The binder covers a largely helical surface of an acylphosphatase from Bacillota, where exposed leucine, methionine and proline side chains lie among polar and charged neighbours.

The target sequence is: MIRRHYYFSGEVQGVGFRFRCEQIASKLHLTGWCKNLYDGRVEVELQGEPLNVNMFVSQISKQPWIEITNVEESDQPVNKSEKKFTVRYY

The starting design, a 65-residue minibinder, is: QRSPNDSIEALEPGVPVEVSPFLEIFVNGARIVSQRVLESSRSSDIYEVTTEDGRVYRIRVRFEN

Co-folded model of the target and the binder:
């Protein structure tokens, strides 16, 4: 189990990105959160099995209308008490 | 880091890897039930996976720039 933090840049707001994050995270058994940032990026934290975390990034990159031009990634400590993936609005 | 592309393949010759529409991974026709990272690089990761029938495989996931 690993946890990663991401900033996604590009055409990532107003295109169903956060909705797709929820769907893909559910299928891949990932916990975490996503939120829109005021600068136009989407911030995501993901936690789960390493292959599944990497598959999330591949799958979100392939969604219609979403265009990702940059991904910034960093490792985070695992939060074993986290049980779901949520969309944050603030 | 880079998103994985569609290039997910087993290192053992002739072993197919499939990803279902529900994002389940099958190696040689059996669903994976556990995994661990063996190697990690900028261009690819190698995982050791165990399938539901108890067999163990190595798979490589390649990343795109």
């Amino acid at each position: 189990m690993i946890r990663r933090h991401y900033y996604f840049s590009g055409e990532v707001q107003g295109v169903g990105f956060r909705f797709r994050c929820e769907q893909i995270a559910s299928k891949l058994h990932l916990t975490g959160w996503c939120k829109n940032l005021y600068d136009g990026r989407v911030e995501v934290e993901l936690q789960g099995e390493p292959l599944n975390v990497n598959m999330f990034v591949s799958q979100i990159s392939k969604q219609p209308w979403i265009e990702i031009t940059n991904v910034e990634e960093s490792d985070q400590p695992v939060n074993k008490s986290e049980k779901k993936f949520t969309v944050r609005y603030y | 880091q880079r998103s994985p592309n569609d290039s997910i393949e087993a290192l053992e010759p002739g072993v197919p890897v499939e990803v279902s529409p529900f994002l389940e991974i099958f190696v040689n026709g059996a669903r994976i039930v556990s995994q661990r990272v063996l190697e990690s690089s900028r261009s690819s990761d190698i995982y050791e996976v165990t399938t539901e029938d108890g067999r163990v495989y190595r798979i490589r996931v390649r990343f795109e720039n």

All structures and outcomes here come from computational prediction, and none from laboratory measurement.

One helix of the target presents Lys27 and Leu28, and another runs from Pro50 through Lys62, preceded by Glu49 in a loop. The starting design meets this surface mainly with its β-sheet, assisted by loops near both ends of its chain. Each candidate is made from the running best and compared with it, and its replacements are kept only if it ranks higher.

The first candidate has glutamine in place of Asp6 and phenylalanine in place of Val61, and it far outperforms the starting design in silico. Loop residue Asp6 forms a salt bridge with target Lys62, whereas glutamine only grazes that lysine and Ser58. On strand 6, valine hardly reaches target Leu51, but phenylalanine lies against Leu51, Asn54, Met55 and Ser58. The ring plausibly fills space along the helix, although this pairing cannot assign the gain to either change. Both replacements are carried forward.

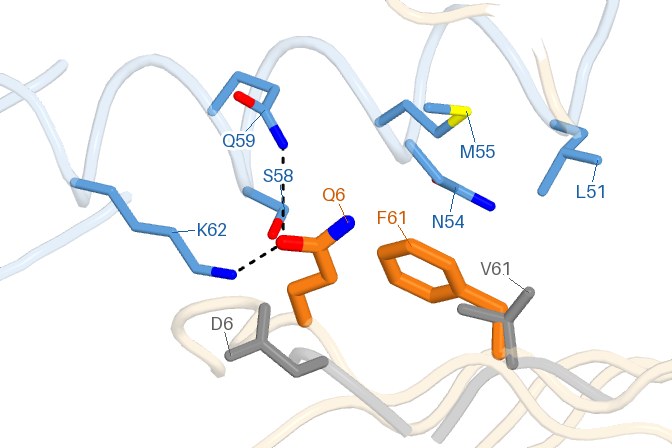
Gln6 and Phe61 (orange) replace Asp6 and Val61 (gray), shown with target Leu51, Asn54, Met55, Ser58, Gln59 and Lys62 (blue). Each close-up shows one of several predicted models, with close polar atoms joined by dashes; the text goes by what most predictions agree on, which may be fewer bonds.

Asparagine in place of Phe61, together with isoleucine in place of Phe63, gives a large predicted loss. Of the target residues under the Phe61 ring, asparagine retains only Leu51. In the following loop, Phe63 rests on target Asn54, while isoleucine finds no lasting partner. Reduced aromatic coverage of the helix is a likely cause, with each position's share unresolved.

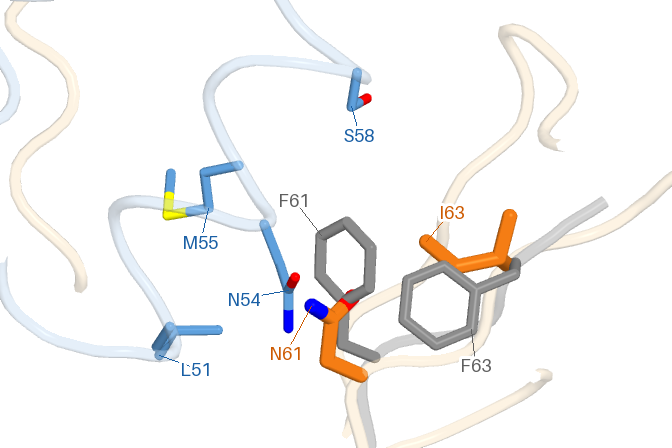
Asn61 and Ile63 replace Phe61 and Phe63, shown with target Leu51, Asn54, Met55 and Ser58.

With alanine in place of Leu23, the design is predicted to bind much worse. From strand 3, leucine nestles among target Lys27, Leu28 and Gln59, spanning both helices. Alanine no longer reaches Lys27, and the backbone hydrogen bond from binder Pro21 to that lysine also disappears. Binder Phe22 now leans on the lysine, apparently without making up for the missing bulk.

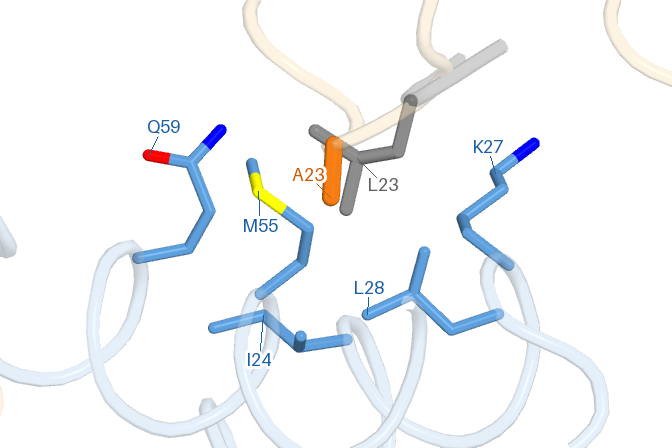
Ala23 replaces Leu23, shown with target Ile24, Lys27, Leu28, Met55 and Gln59.

Methionine in place of Tyr47 is predicted to be strongly deleterious. This strand 5 tyrosine covers target Pro50 and Leu51 and hydrogen-bonds to Asn54; methionine keeps only the Leu51 contact. Elsewhere, binder Gln35 meets target Pro50 and binder Asp45 pairs with target Arg4, but the binder's Pro21 hydrogen bond is lost. The site seems to suit a flat ring with a polar tip, and methionine offers neither.

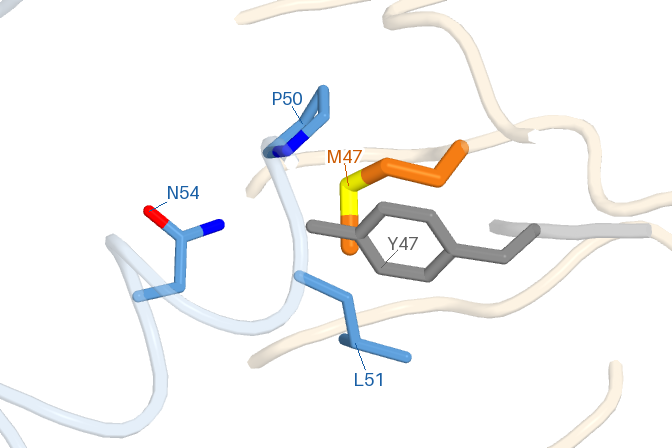
Met47 replaces Tyr47, shown with target Pro50, Leu51 and Asn54.

A candidate with glutamate in place of Gln6 and asparagine in place of Gln35 underperforms by a wide margin in silico. Glutamate gives up the faint contacts of Gln6 with target Ser58 and Lys62. On strand 4, asparagine preserves glutamine's packing against target Glu49 and Leu51 and its hydrogen bonds to Asn52 and the Leu51 backbone, even adding a backbone hydrogen bond to Glu49. Although the binder's Pro21 hydrogen bond is lost, the contacts do not readily explain so large a drop.

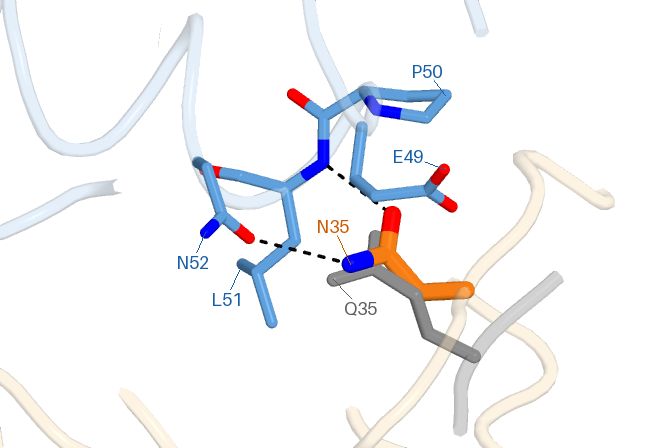
Asn35 replaces Gln35, shown with target Glu49, Pro50, Leu51 and Asn52.

Arginine in place of Gln35 is predicted to destabilize the complex severely. The binder adopts a different pose, in which arginine lies against target Trp65 and the glutamine's contacts with Glu49, Leu51 and Asn52 are gone. A neutral amide can accept hydrogen bonds from the backbone exposed at the start of a helix. Arginine's long, positive side chain cannot, which may disfavour the original arrangement.

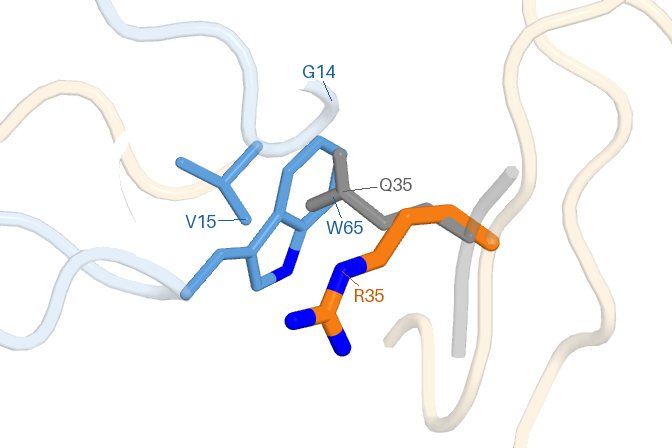
Arg35 replaces Gln35, with the old binder laid onto the new pose beside target Gly14, Val15 and Trp65.

Glutamate in place of Tyr47 brings a large predicted loss. The binder cannot be placed reliably on the target, so no new contacts can be described. Presumably a carboxylate is a poor substitute for a ring over nonpolar target Pro50 and Leu51, where burial would strip it of water.

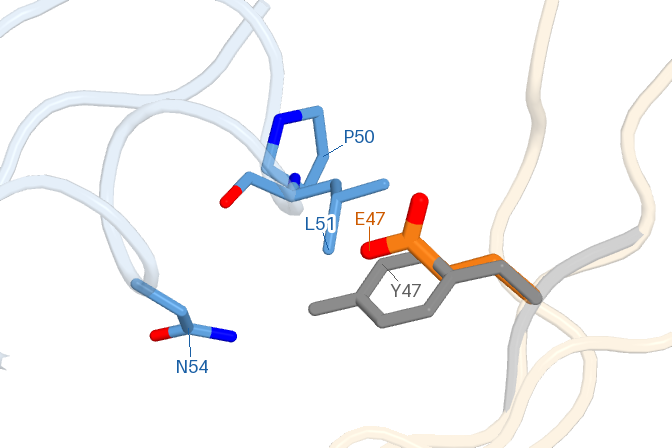
Glu47 replaces Tyr47, with the variant laid onto the earlier pose beside target Pro50, Leu51 and Asn54.

With phenylalanine in place of Asn5, the design is predicted to bind worse. The loop asparagine only brushes target Lys62, whereas the ring settles against it. This added contact does not account for the outcome, and it shows that more packing need not improve a prediction.

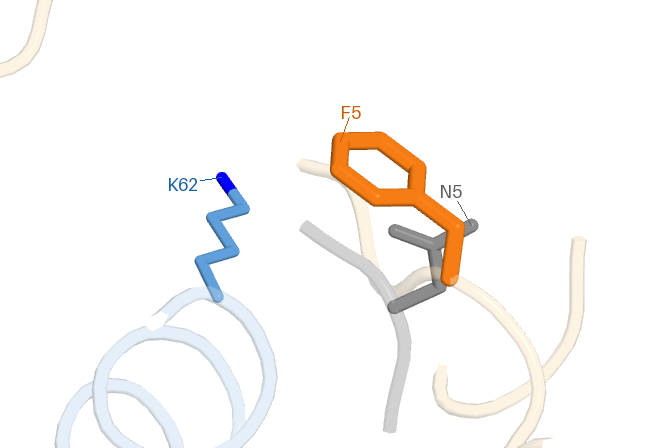
Phe5 replaces Asn5, shown with target Lys62.

Lysine in place of Gln1, combined with tryptophan in place of Val19, is predicted to be highly deleterious. The terminal glutamine lies on target Val71 and Glu72, but lysine makes no persistent contact. On strand 2, tryptophan turns valine's marginal touch on target Met55 into fuller packing, while binder Pro21 loses its hydrogen bond to target Lys27. Either a released terminus or crowding by the bulky indole could be responsible.

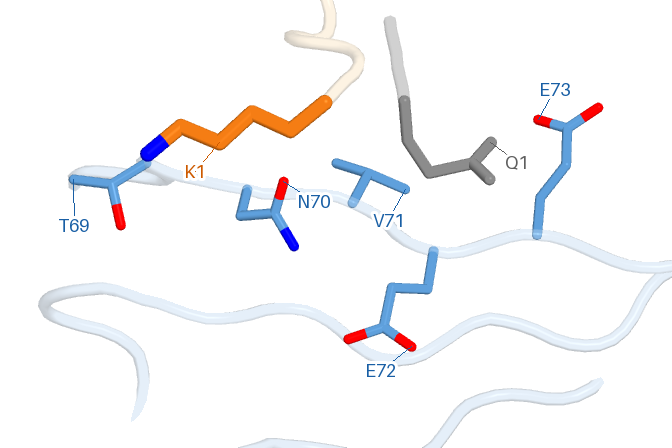
Lys1 replaces Gln1, shown with target Thr69, Asn70, Val71, Glu72 and Glu73.

The candidate with aspartate in place of Phe63 greatly underperforms in silico. Phenylalanine covers target Asn54, and without it no dependable binding arrangement emerges. This single change suggests that the loop position matters in its own right, though removing the ring and introducing a charge cannot be told apart.

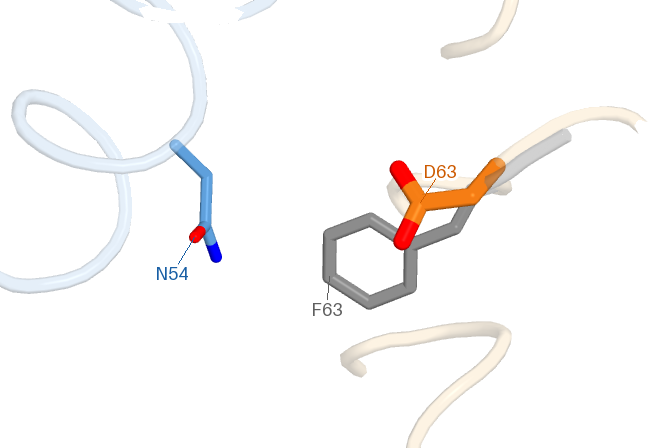
Asp63 replaces Phe63, with the variant laid onto the earlier pose beside target Asn54.

Aspartate in place of Phe22 is predicted to be beneficial. Both side chains at this loop position merely skim target Lys27, but nearby binder Glu24 gains a hydrogen bond to target His29. A carboxylate may suit this rim position, close to a positive lysine, better than a hydrophobic ring, although no salt bridge appears. Asp22 joins Gln6 and Phe61 in the running best.

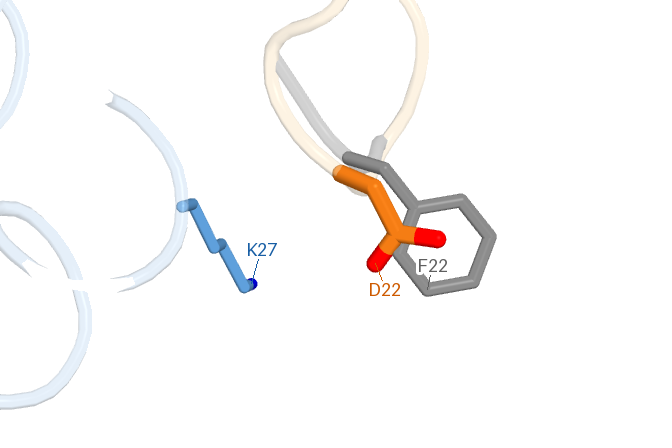
Asp22 replaces Phe22, shown with target Lys27.

Glycine in place of Leu23 is predicted to destabilize the complex greatly. Leucine's close fit against target Lys27, Leu28 and Gln59 dwindles to glancing contacts with Leu28, Met55 and Gln59. Binder Asp22 now rests on the lysine, but the binder's Pro21 and Glu24 hydrogen bonds vanish, and its Ile8 leaves target Met55. As with alanine, removing the leucine side chain appears to loosen the surrounding interface.

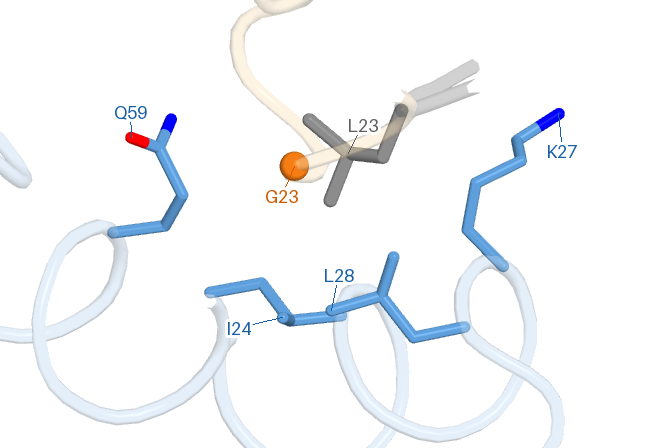
Gly23 replaces Leu23, shown with target Ile24, Lys27, Leu28 and Gln59.

With isoleucine in place of Pro4 and tyrosine in place of Gln6, the design is predicted to bind far worse. In the running best, Pro4 sits on target Val57 and Ser61; isoleucine trades Val57 for Ile68 and keeps a backbone hydrogen bond to Ser61. Tyrosine lies along target Ser58 and Lys62 but lacks glutamine's hydrogen bond to Ser58. Binder Ile8 also parts from target Met55. The bulkier pair may shift the loop, at a cost exceeding any relief as binder Arg2 moves away from the like-charged target Arg4.

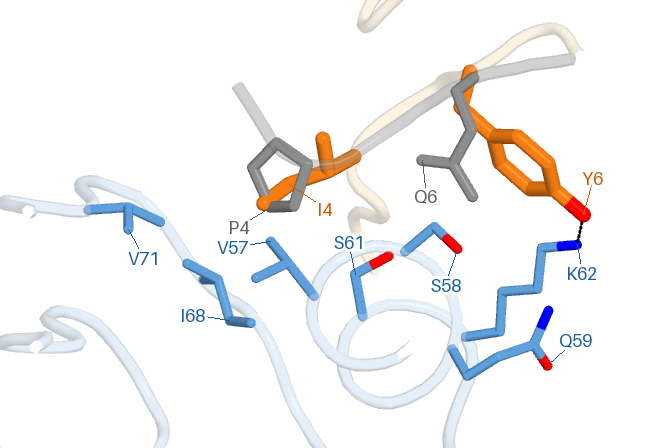
Ile4 and Tyr6 replace Pro4 and Gln6, shown with target residues including Val57, Ser58, Ser61, Lys62 and Ile68.

Leucine in place of Ile8 yields a predicted gain. Either isomer on strand 1 contacts target Met55, and the differences arise elsewhere. Binder Phe61 renews its contact with target Ser58, and binder Arg2 no longer sits near target Arg4, while the binder's Pro4 packing on target Ser61 and Gln6 hydrogen bond to target Ser58 lapse. Branching farther from the backbone may let the sheet settle more comfortably on the helix. Leu8 is carried forward.

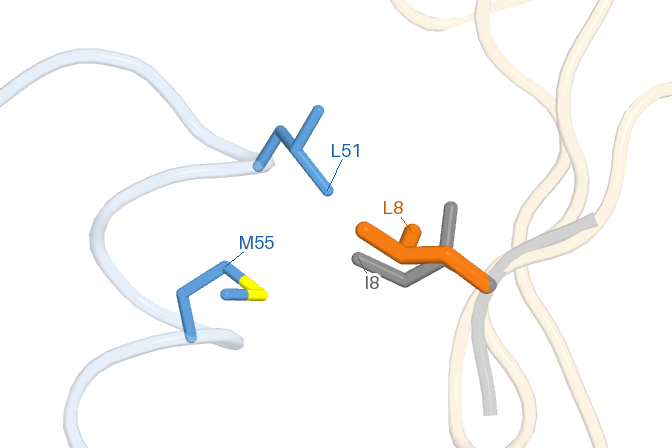
Leu8 replaces Ile8, shown with target Leu51 and Met55.

Threonine in place of Phe61 is predicted to be strongly deleterious. The ring's coverage of target Leu51, Asn54, Met55 and Ser58 shrinks to a light touch on Leu51. Binder Ile25 takes over from Leu8 against target Met55, and binder Arg2 returns near target Arg4. This candidate isolates position 61 and, in agreement with the valine and asparagine variants, suggests that short side chains cannot span this stretch of helix.

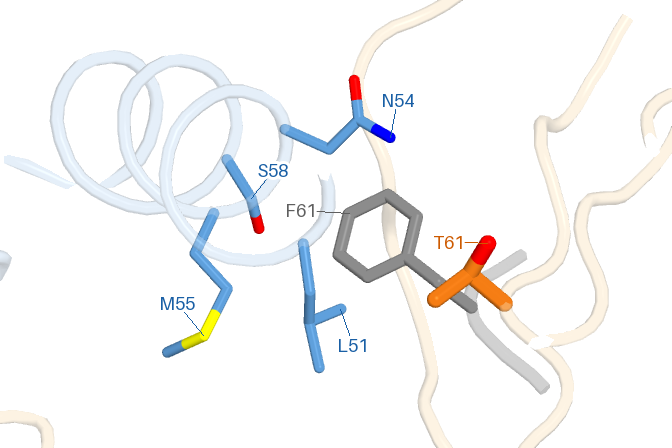
Thr61 replaces Phe61, shown with target Leu51, Asn54, Met55 and Ser58.

A candidate with valine in place of Leu8 and glycine in place of Leu23 underperforms heavily in silico. Valine scarcely reaches target Met55, and glycine keeps only tenuous contact with target Leu28 and Gln59. Binder Asp22 and Ile25 meet target Lys27 and Met55, respectively, but the binder's Pro21 and Glu24 hydrogen bonds are lost. Because glycine alone already gives a large predicted loss, the effect of valine remains uncertain.

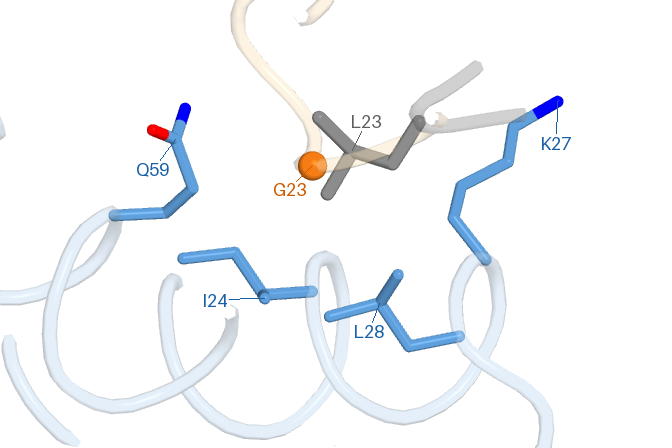
Gly23 replaces Leu23, shown with target Ile24, Lys27, Leu28 and Gln59.

The best design overall carries Gln6, Leu8, Asp22 and Phe61. It far outperforms the starting design in silico, and its interface is predicted with confidence.

Its sequence is: QRSPNQSLEALEPGVPVEVSPDLEIFVNGARIVSQRVLESSRSSDIYEVTTEDGRVYRIRFRFEN

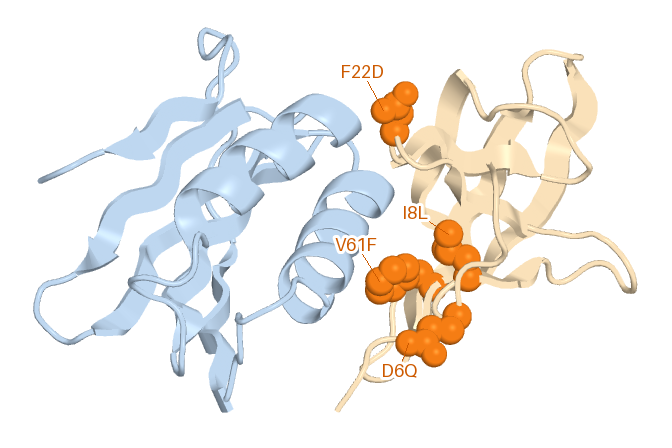
The whole final complex shows the target in pale blue and the binder in pale orange, with side chains that differ from the start as orange spheres.

The predictions favour a binder that lays substantial nonpolar side chains across both target helices. On the binder, this means phenylalanine at position 61 along the target's Leu51 to Ser58 stretch, leucine at 23 among target Lys27, Leu28 and Gln59, and phenylalanine at 63 over target Asn54. At position 8, facing target Met55, leucine is preferred to isoleucine. Polar groups are favoured where they find specific partners: tyrosine at 47 covers target Pro50 and Leu51 while bonding to Asn54, and glutamine at 35 bonds to target Asn52 and the Leu51 backbone. At the rim near target Lys27, aspartate at 22 is preferred to phenylalanine.

The predictions disfavour shrinking binder positions 23 or 61, removing the ring at 47, placing an acidic residue at 47 or 63, and putting arginine at 35. Candidates with bulkier residues at positions 4 to 6 also fare poorly despite new contacts. Many unfavourable candidates lose the backbone hydrogen bond from binder Pro21 to target Lys27, so it appears worth preserving, although no candidate tests it directly.